Fitting a nanobody to the helices of a GAF domain-containing protein

A helical surface that mixes greasy and charged side chains poses an awkward chemical problem: a binder must cover the nonpolar parts without burying charges that have no partner. The site on this target, a GAF domain-containing protein, was such a surface, bordered by polar loops. All structures and binding outcomes described here were computed, not measured.

Target sequence: MRQFSSTEEKMEYLSNALHDSLEHYYWVGFYFPHEKEMLIGPSAGPPACAAIGYEGVCGAAFKSGKSVIVANVDEFPGHIACDPNSKSEIVVPLKNSNGNVIALLDVDSDRLGAFSESDAVFLEKLVNEISV

Starting nanobody: QVQLQESGGGLVQAGGSLRLSCAASGYSVSDLIVGWYRQAPGKEREFVAAIFLPGSTLYADSVKGRFTISRDNAKNTVYLQMNSLKPEDTAVYYCAALSEDLELREYWGQGTQVTVSS

A model of the two together, with the target as the first chain:
């Protein structure tokens, strides 16, 4: 009988698959919203912040419930510089069946302007397949 | 320019099997992320399975354990082996591919019809 994988195991698998497949995906990971901050979940790439506030790109995606593309993170108000090599970012919300954001897929690139609507469409499809 | 051609669809009884092929030309399948999608009449196109560059795979829950995606670099082809087919698997099946070198632009095949009779 096949055992069910946890959602976090699916997130880890996807983070590694994306990071290993696409060079401009310098860092790929998930953040989980909590009352005061977001906590890091499964990820691939260099070390990242264990906790981030809601004032950055992930916070914007959480509040809007929509994907956010940032061509230059240094120009984003409230951005938290966890890795100085991170130049651009895309954040895609993962929603439960009620439409509530339960996680943020966060992808950083070491290239300016690395992400476009093509990335958003691609990543949105993938997060929908791993939702609980 | 990547061109994709699906084949292997047809009519099959419930419980049966089919193997779909997605032959690529104009680009090496070894450098592509390739996915299978399906669209039943009156429904939105839905994800079925994908294979990533390192060879890892992702499946929709509705097909996990029954469908297997694989890549044959020598034939420049991706396969979808579909076992234990059900009437609800009836759809037009499309393959789609993308890569970083193509700026994640999606390239789609024309589709192949799979019909599963009860």
């Amino acid at each position: 009988m096949r055992q069910f994988s946890s959602t976090e195991e699916k997130m880890e698998y996807l983070s590694n698959a994306l990071h290993d497949s696409l060079e401009h995906y310098y860092w790929v990971g998930f953040y989980f919203p909590h009352e005061k901050e977001m906590l890091i979940g499964p990820s691939a790439g260099p070390p990242a912040c264990a906790a981030i506030g809601y004032e950055g790109v992930c916070g914007a995606a959480f509040k809007s419930g929509k994907s956010v593309i940032v061509a230059n993170v240094d120009e984003f108000p409230g951005h938290i510089a966890c890795d100085p090599n991170s130049k651009s970012e895309i954040v895609v919300p993962l929603k439960n069946s009620n439409g509530n954001v339960i996680a943020l897929l966060d992808v950083d690139s070491d290239r300016l302007g690395a992400f476009s609507e093509s990335d958003a469409v691609f990543l949105e499809k993938l997060v929908n397949e791993i939702s609980v | 320019q990547v061109q994709l051609q699906e084949s292997g669809g047809g009519l099959v009884q419930a419980g049966g099997s089919l193997r779909l092929s997605c032959a690529a030309s104009g680009y090496s399948v070894s450098d592509l992320i390739v996915g299978w999608y399906r669209q039943a009449p009156g429904k939105e196109r839905e994800f079925v399975a994908a294979i990533f560059l390192p060879g890892s795979t992702l499946y929709a829950d509705s097909v996990k354990g029954r469908f297997t995606i694989s890549r044959d670099n020598a034939k420049n082809t991706v396969y979808l082996q579909m076992n234990s087919l059900k009437p609800e698997d009836t759809a037009v099946y499309y393959c789609a591919a993308l890569s970083e070198d193509l700026e994640l632009r999606e390239y789609w095949g024309q589709g192949t019809q799979v019909t599963v009779s009860s």

Residues are numbered sequentially along each chain, not by an antibody scheme. Each round mutated the working design, the best nanobody so far, and was judged against it.

In the starting model, the binder's CDR2 lay along target Y13, A17 and S21. In CDR3, binder L98 covered target F122, while binder E100 reached the target loop at L22, E23 and H24 and formed a salt bridge with target R111.

Round 1 tested F52L+L58I, and predicted binding went down. In CDR2, F52 had rested against target A17 and L126, and L58 had grazed target L126 and I130. The variant could not be placed reliably. Losing the broad aromatic ring may have left nonpolar surface uncovered, but neither mutation was tested alone.

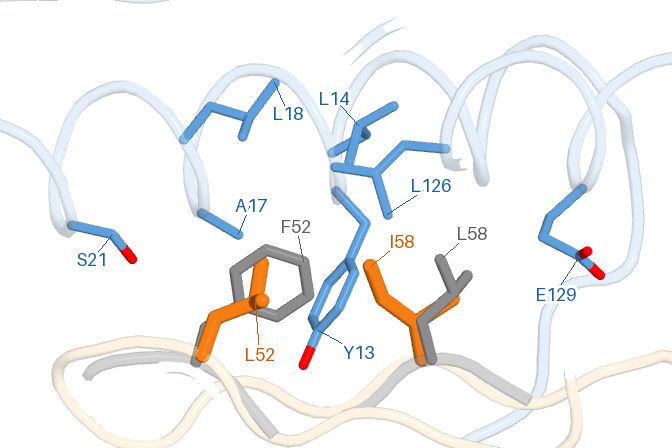
F52L+L58I near target A17, L18 and L126, with old side chains gray, new ones orange and target residues blue. Dashes in these pictures mark polar contacts in a single prediction; the text goes by what most predictions agree on, which may be fewer bonds.

In round 2, L102Q raised the predicted affinity far above that of the working design. This CDR3 leucine had no consistent partner, whereas glutamine lay against target A114. The pose also shifted: binder I33 reached target F122, and framework Y37 hydrogen-bonded to the F122 backbone and met target K125. Binder L104 left target D119, and binder E106 lost its salt bridge to target K125. A polar amide plausibly suited this loop edge, though the gain may have owed more to the reseating. L102Q was carried forward.

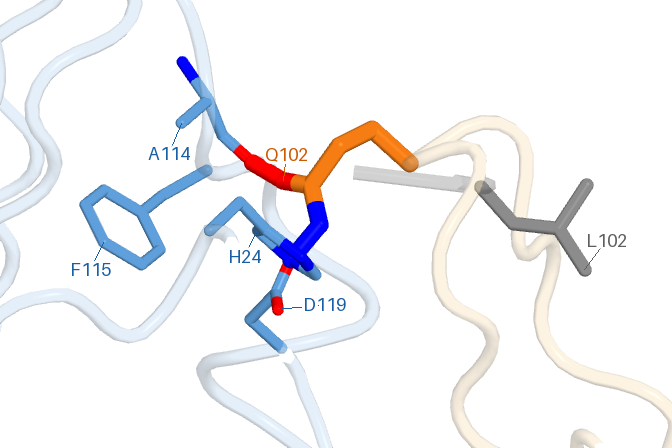
L102Q near target H24, A114 and D119, with the old binder laid onto the new pose.

With S56I+E100Y in round 3, the modelled grip loosened sharply. S56 in CDR2 had skimmed target Y13 and A17. E100 had bridged to target R111 and hydrogen-bonded to the backbone of target E23, despite that residue's like charge. No dependable pose emerged, and either bulkier replacement could have been responsible.

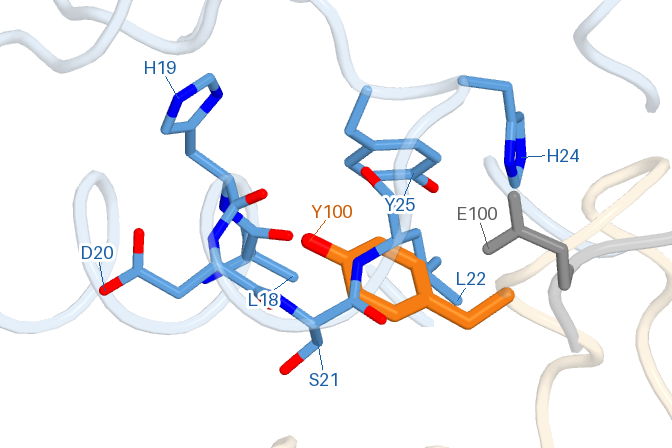
E100Y near target S21, L22 and H24, overlaid on the earlier pose.

Introducing E100Q+E106S in round 4 greatly lowered predicted binding. Glutamine kept the shape of E100 without the charge that had paired with target R111. Serine shortened CDR3 residue 106, which had touched target V121 and bonded through its backbone to target S118. With the pose unresolved, the two effects could not be separated.

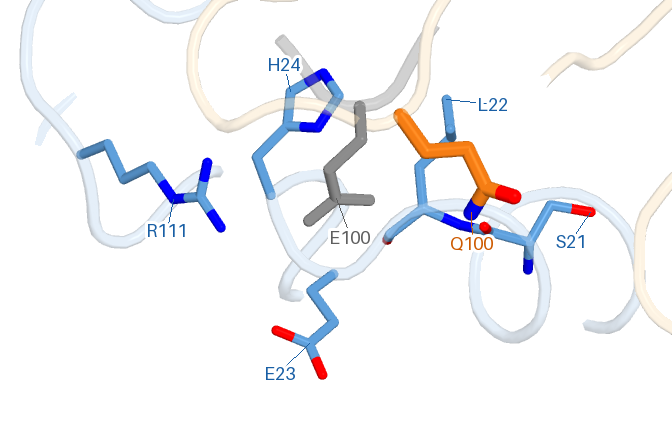
E100Q near target E23, H24 and R111, overlaid on the earlier pose.

Benchmarked against the working design, round 5's A50G+Y59F ranked far lower for predicted binding. In CDR2, A50 had only brushed target L126, and Y59 target E129. Removing a methyl and a hydroxyl left no trustworthy pose, a result those faint contacts did not explain.

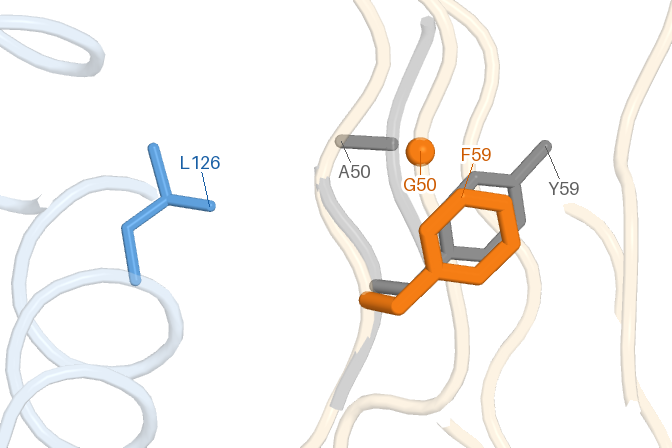
A50G+Y59F near target L126.

Round 6 tried A50K alone, and computed binding fell steeply. Where alanine had sat at the edge of target L126, lysine gave no settled complex. A long, charged side chain probably fitted poorly beside this nonpolar residue.

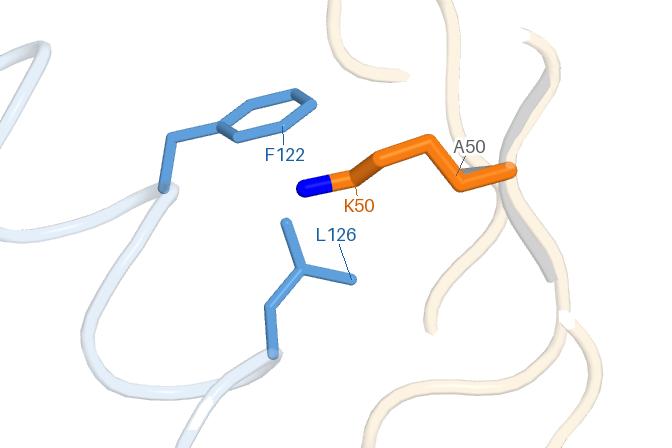
A50K near target F122 and L126, overlaid on the earlier pose.

In round 7, the predicted affinity of L53Y+L104F sank far below that of the working design. In CDR2, tyrosine kept the leucine's contact and backbone hydrogen bond with target S21, and also reached target D20. In CDR3, phenylalanine lost the backbone hydrogen bond to target S118 and scarcely met it. That loss may have mattered, and the added contact did not rescue the pair.

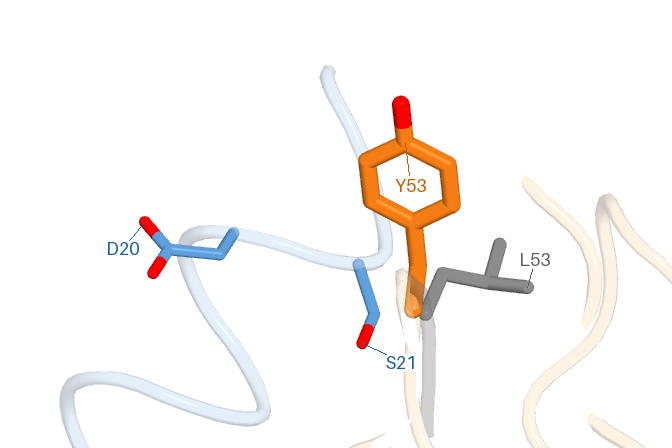
L53Y beside target D20 and S21.

Round 8 brought I33G+L104S, and the modelled hold weakened greatly. I33 in CDR1 had nestled against target S21, L22 and F122, while the L104 backbone had bonded to target S118. The variant found no reliable placement. Glycine probably left a hollow over nonpolar surface, although serine may have contributed.

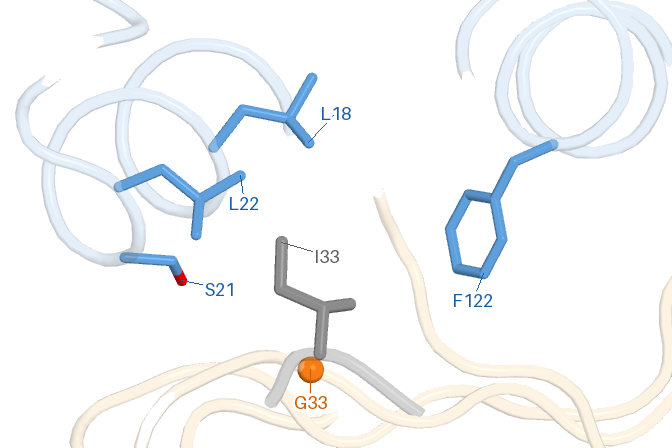
I33G near target S21, L22 and F122, overlaid on the earlier pose.

Introducing E100Y+Q102L in round 9 cut predicted binding severely. The pair removed both the carboxylate facing target R111 and the glutamine beside target A114, and the pose became uncertain. Since it reversed round 2, the loss could not be assigned to tyrosine alone.

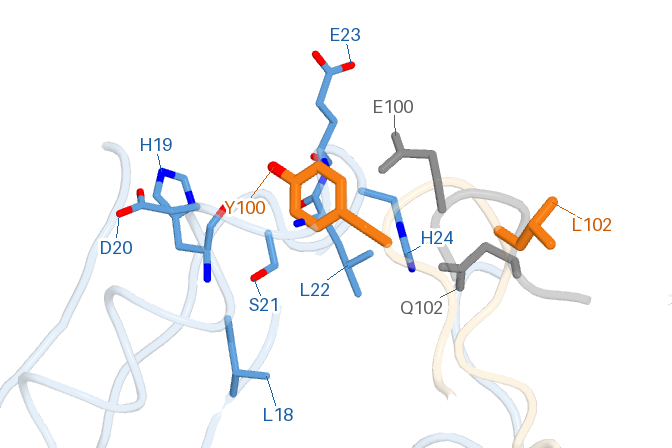
E100Y+Q102L near target L22, E23 and H24, overlaid on the earlier pose.

In round 10, I33V+E106Q ranked above the working design for predicted binding. Valine gave up target S21 but kept target L22 and F122, and binder L98 gained contact with target L22. Q106 had no lasting partner, relinquishing target S118 and V121. A slightly smaller hydrophobe may have let the binder settle around L22, but the credit belonged to the pair. Both mutations were kept.

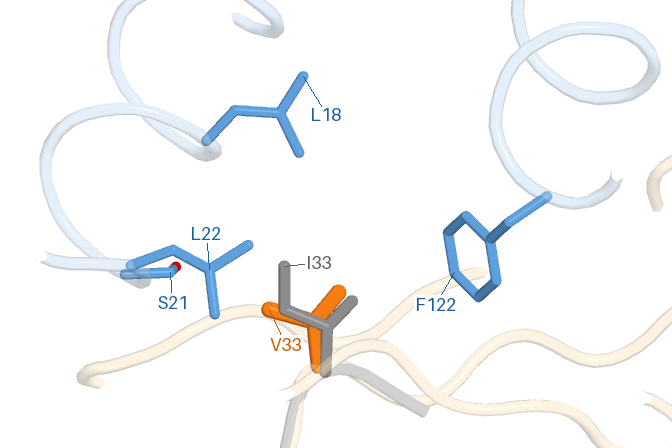
I33V beside target S21, L22 and F122.

Round 11 examined V33I+E100Y, and predicted binding dropped a long way. V33 had covered target L22 and F122, and E100 had lain along target L22, E23 and H24 while pairing with target R111. No convincing pose remained. Isoleucine had been tolerated earlier, which cast suspicion on tyrosine without isolating it.

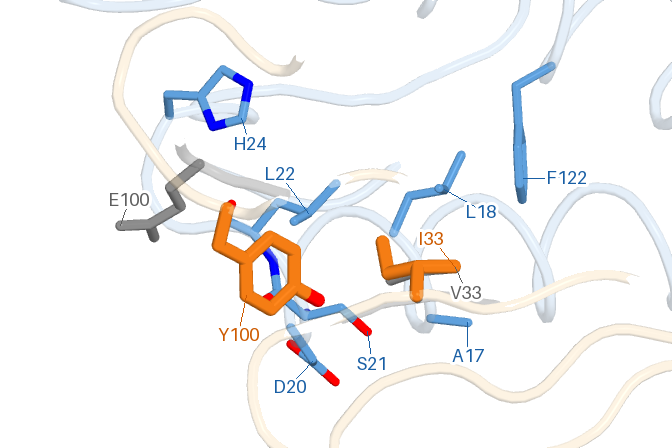
V33I+E100Y near target L22, H24 and F122, overlaid on the earlier pose.

In round 12, E100K left the predicted affinity about level with that of the working design. Lysine lost the salt bridge to target R111 and the contacts with target L22 and H24, but stayed against target E23 with a backbone-to-backbone hydrogen bond. Relief of the repulsion from E23 may have offset those losses. The salt bridge thus appeared dispensable, and the working design retained E100.

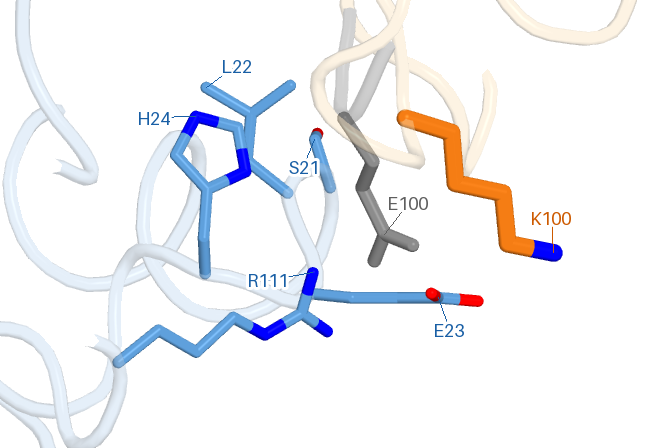
E100K beside target E23, H24 and R111.

With S99V+E100Y in round 13, the computed grip slackened greatly. In CDR3, valine lost the serine's light touch on target L22 and H24. Tyrosine leaned on target E23 and H24 without the former hydrogen bond or salt bridge. The pose moved, gaining contacts at target Y13, S21 and S118 but pulling binder V33 and Y37 off target F122. Uncovering that ring probably cost more than the new contacts repaid.

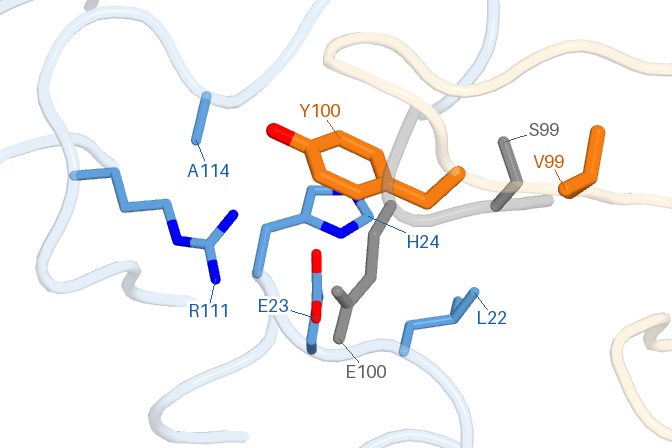
S99V+E100Y near target L22, E23, H24 and R111.

Introducing S56V in round 14 strongly reduced predicted binding. Serine had made only glancing contact with target Y13 and A17, yet valine left the pose undetermined. As with isoleucine in round 3, a branched nonpolar residue may have crowded this spot or disturbed the CDR2 turn.

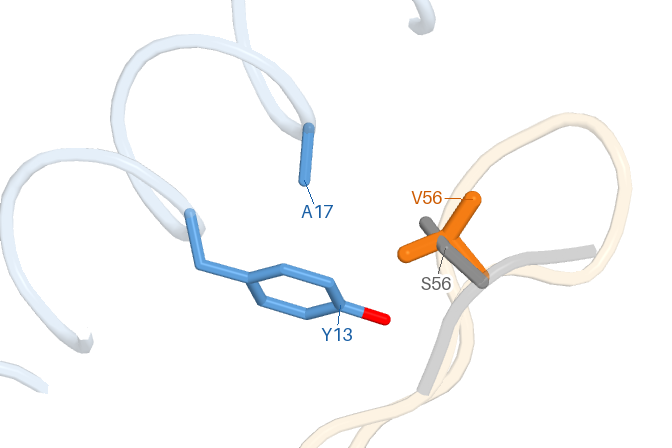
S56V near target Y13 and A17, overlaid on the earlier pose.

Set against the working design, round 15's T57I+L58F ranked higher for predicted binding. In CDR2, isoleucine preserved the backbone hydrogen bond to target Y13. Where L58 had met only target L126, phenylalanine spread across target K10, Y13, L14, L126 and E129. Binder Q102 also regained target A114. The ring plausibly filled space between helical segments, though its effect was not isolated. Both mutations were adopted.

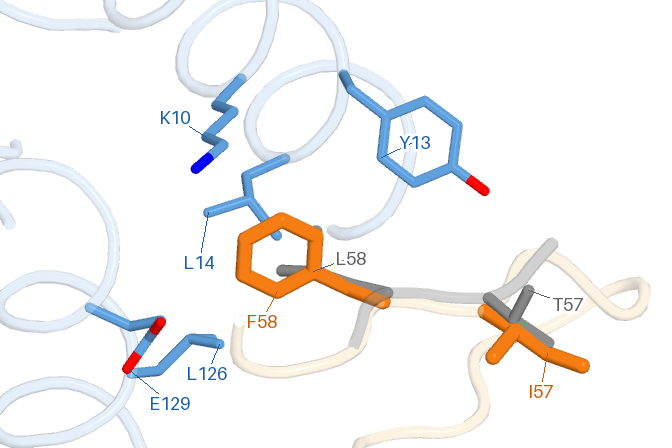
T57I+L58F beside target K10, Y13, L14, L126 and E129.

The best design overall combined I33V, T57I, L58F, L102Q and E106Q. Its interface was modelled with confidence, and its predicted binding far exceeded that of the start.

Final nanobody: QVQLQESGGGLVQAGGSLRLSCAASGYSVSDLVVGWYRQAPGKEREFVAAIFLPGSIFYADSVKGRFTISRDNAKNTVYLQMNSLKPEDTAVYYCAALSEDQELRQYWGQGTQVTVSS

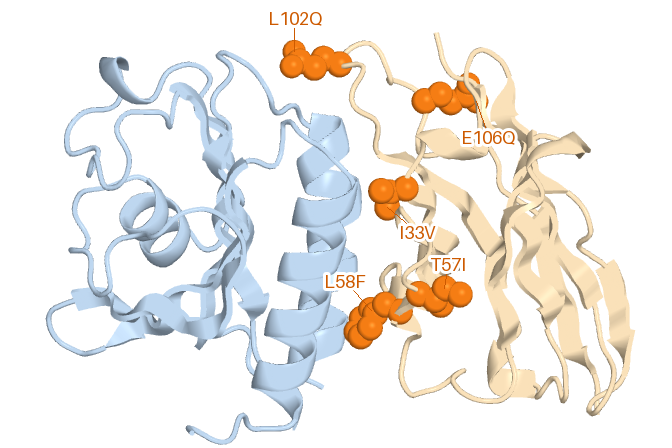
The whole final complex, with the target pale blue, the binder pale orange and side chains that differ from the start as orange spheres.

The predictions favored a binder that covered the target's nonpolar helical surface. Target L22 and F122 took aliphatic side chains at binder 33 and 98, with binder Y37 bonding to the F122 backbone. Aromatics at binder 47, 52 and 58 covered target L14, A17, L18 and L126. Backbone hydrogen bonds from binder 53 and 57 held target S21 and Y13, while binder E44 and D61 paired with target K125 and K10. At the loop edge, the models preferred glutamine to leucine at binder 102 and accepted either glutamate or lysine at 100.

They disfavored lysine at binder 50 and valine at 56. Glycine at 33 or 50, replacements at 104 and tyrosine at 100 also looked best avoided, although these were only ever tested alongside other mutations.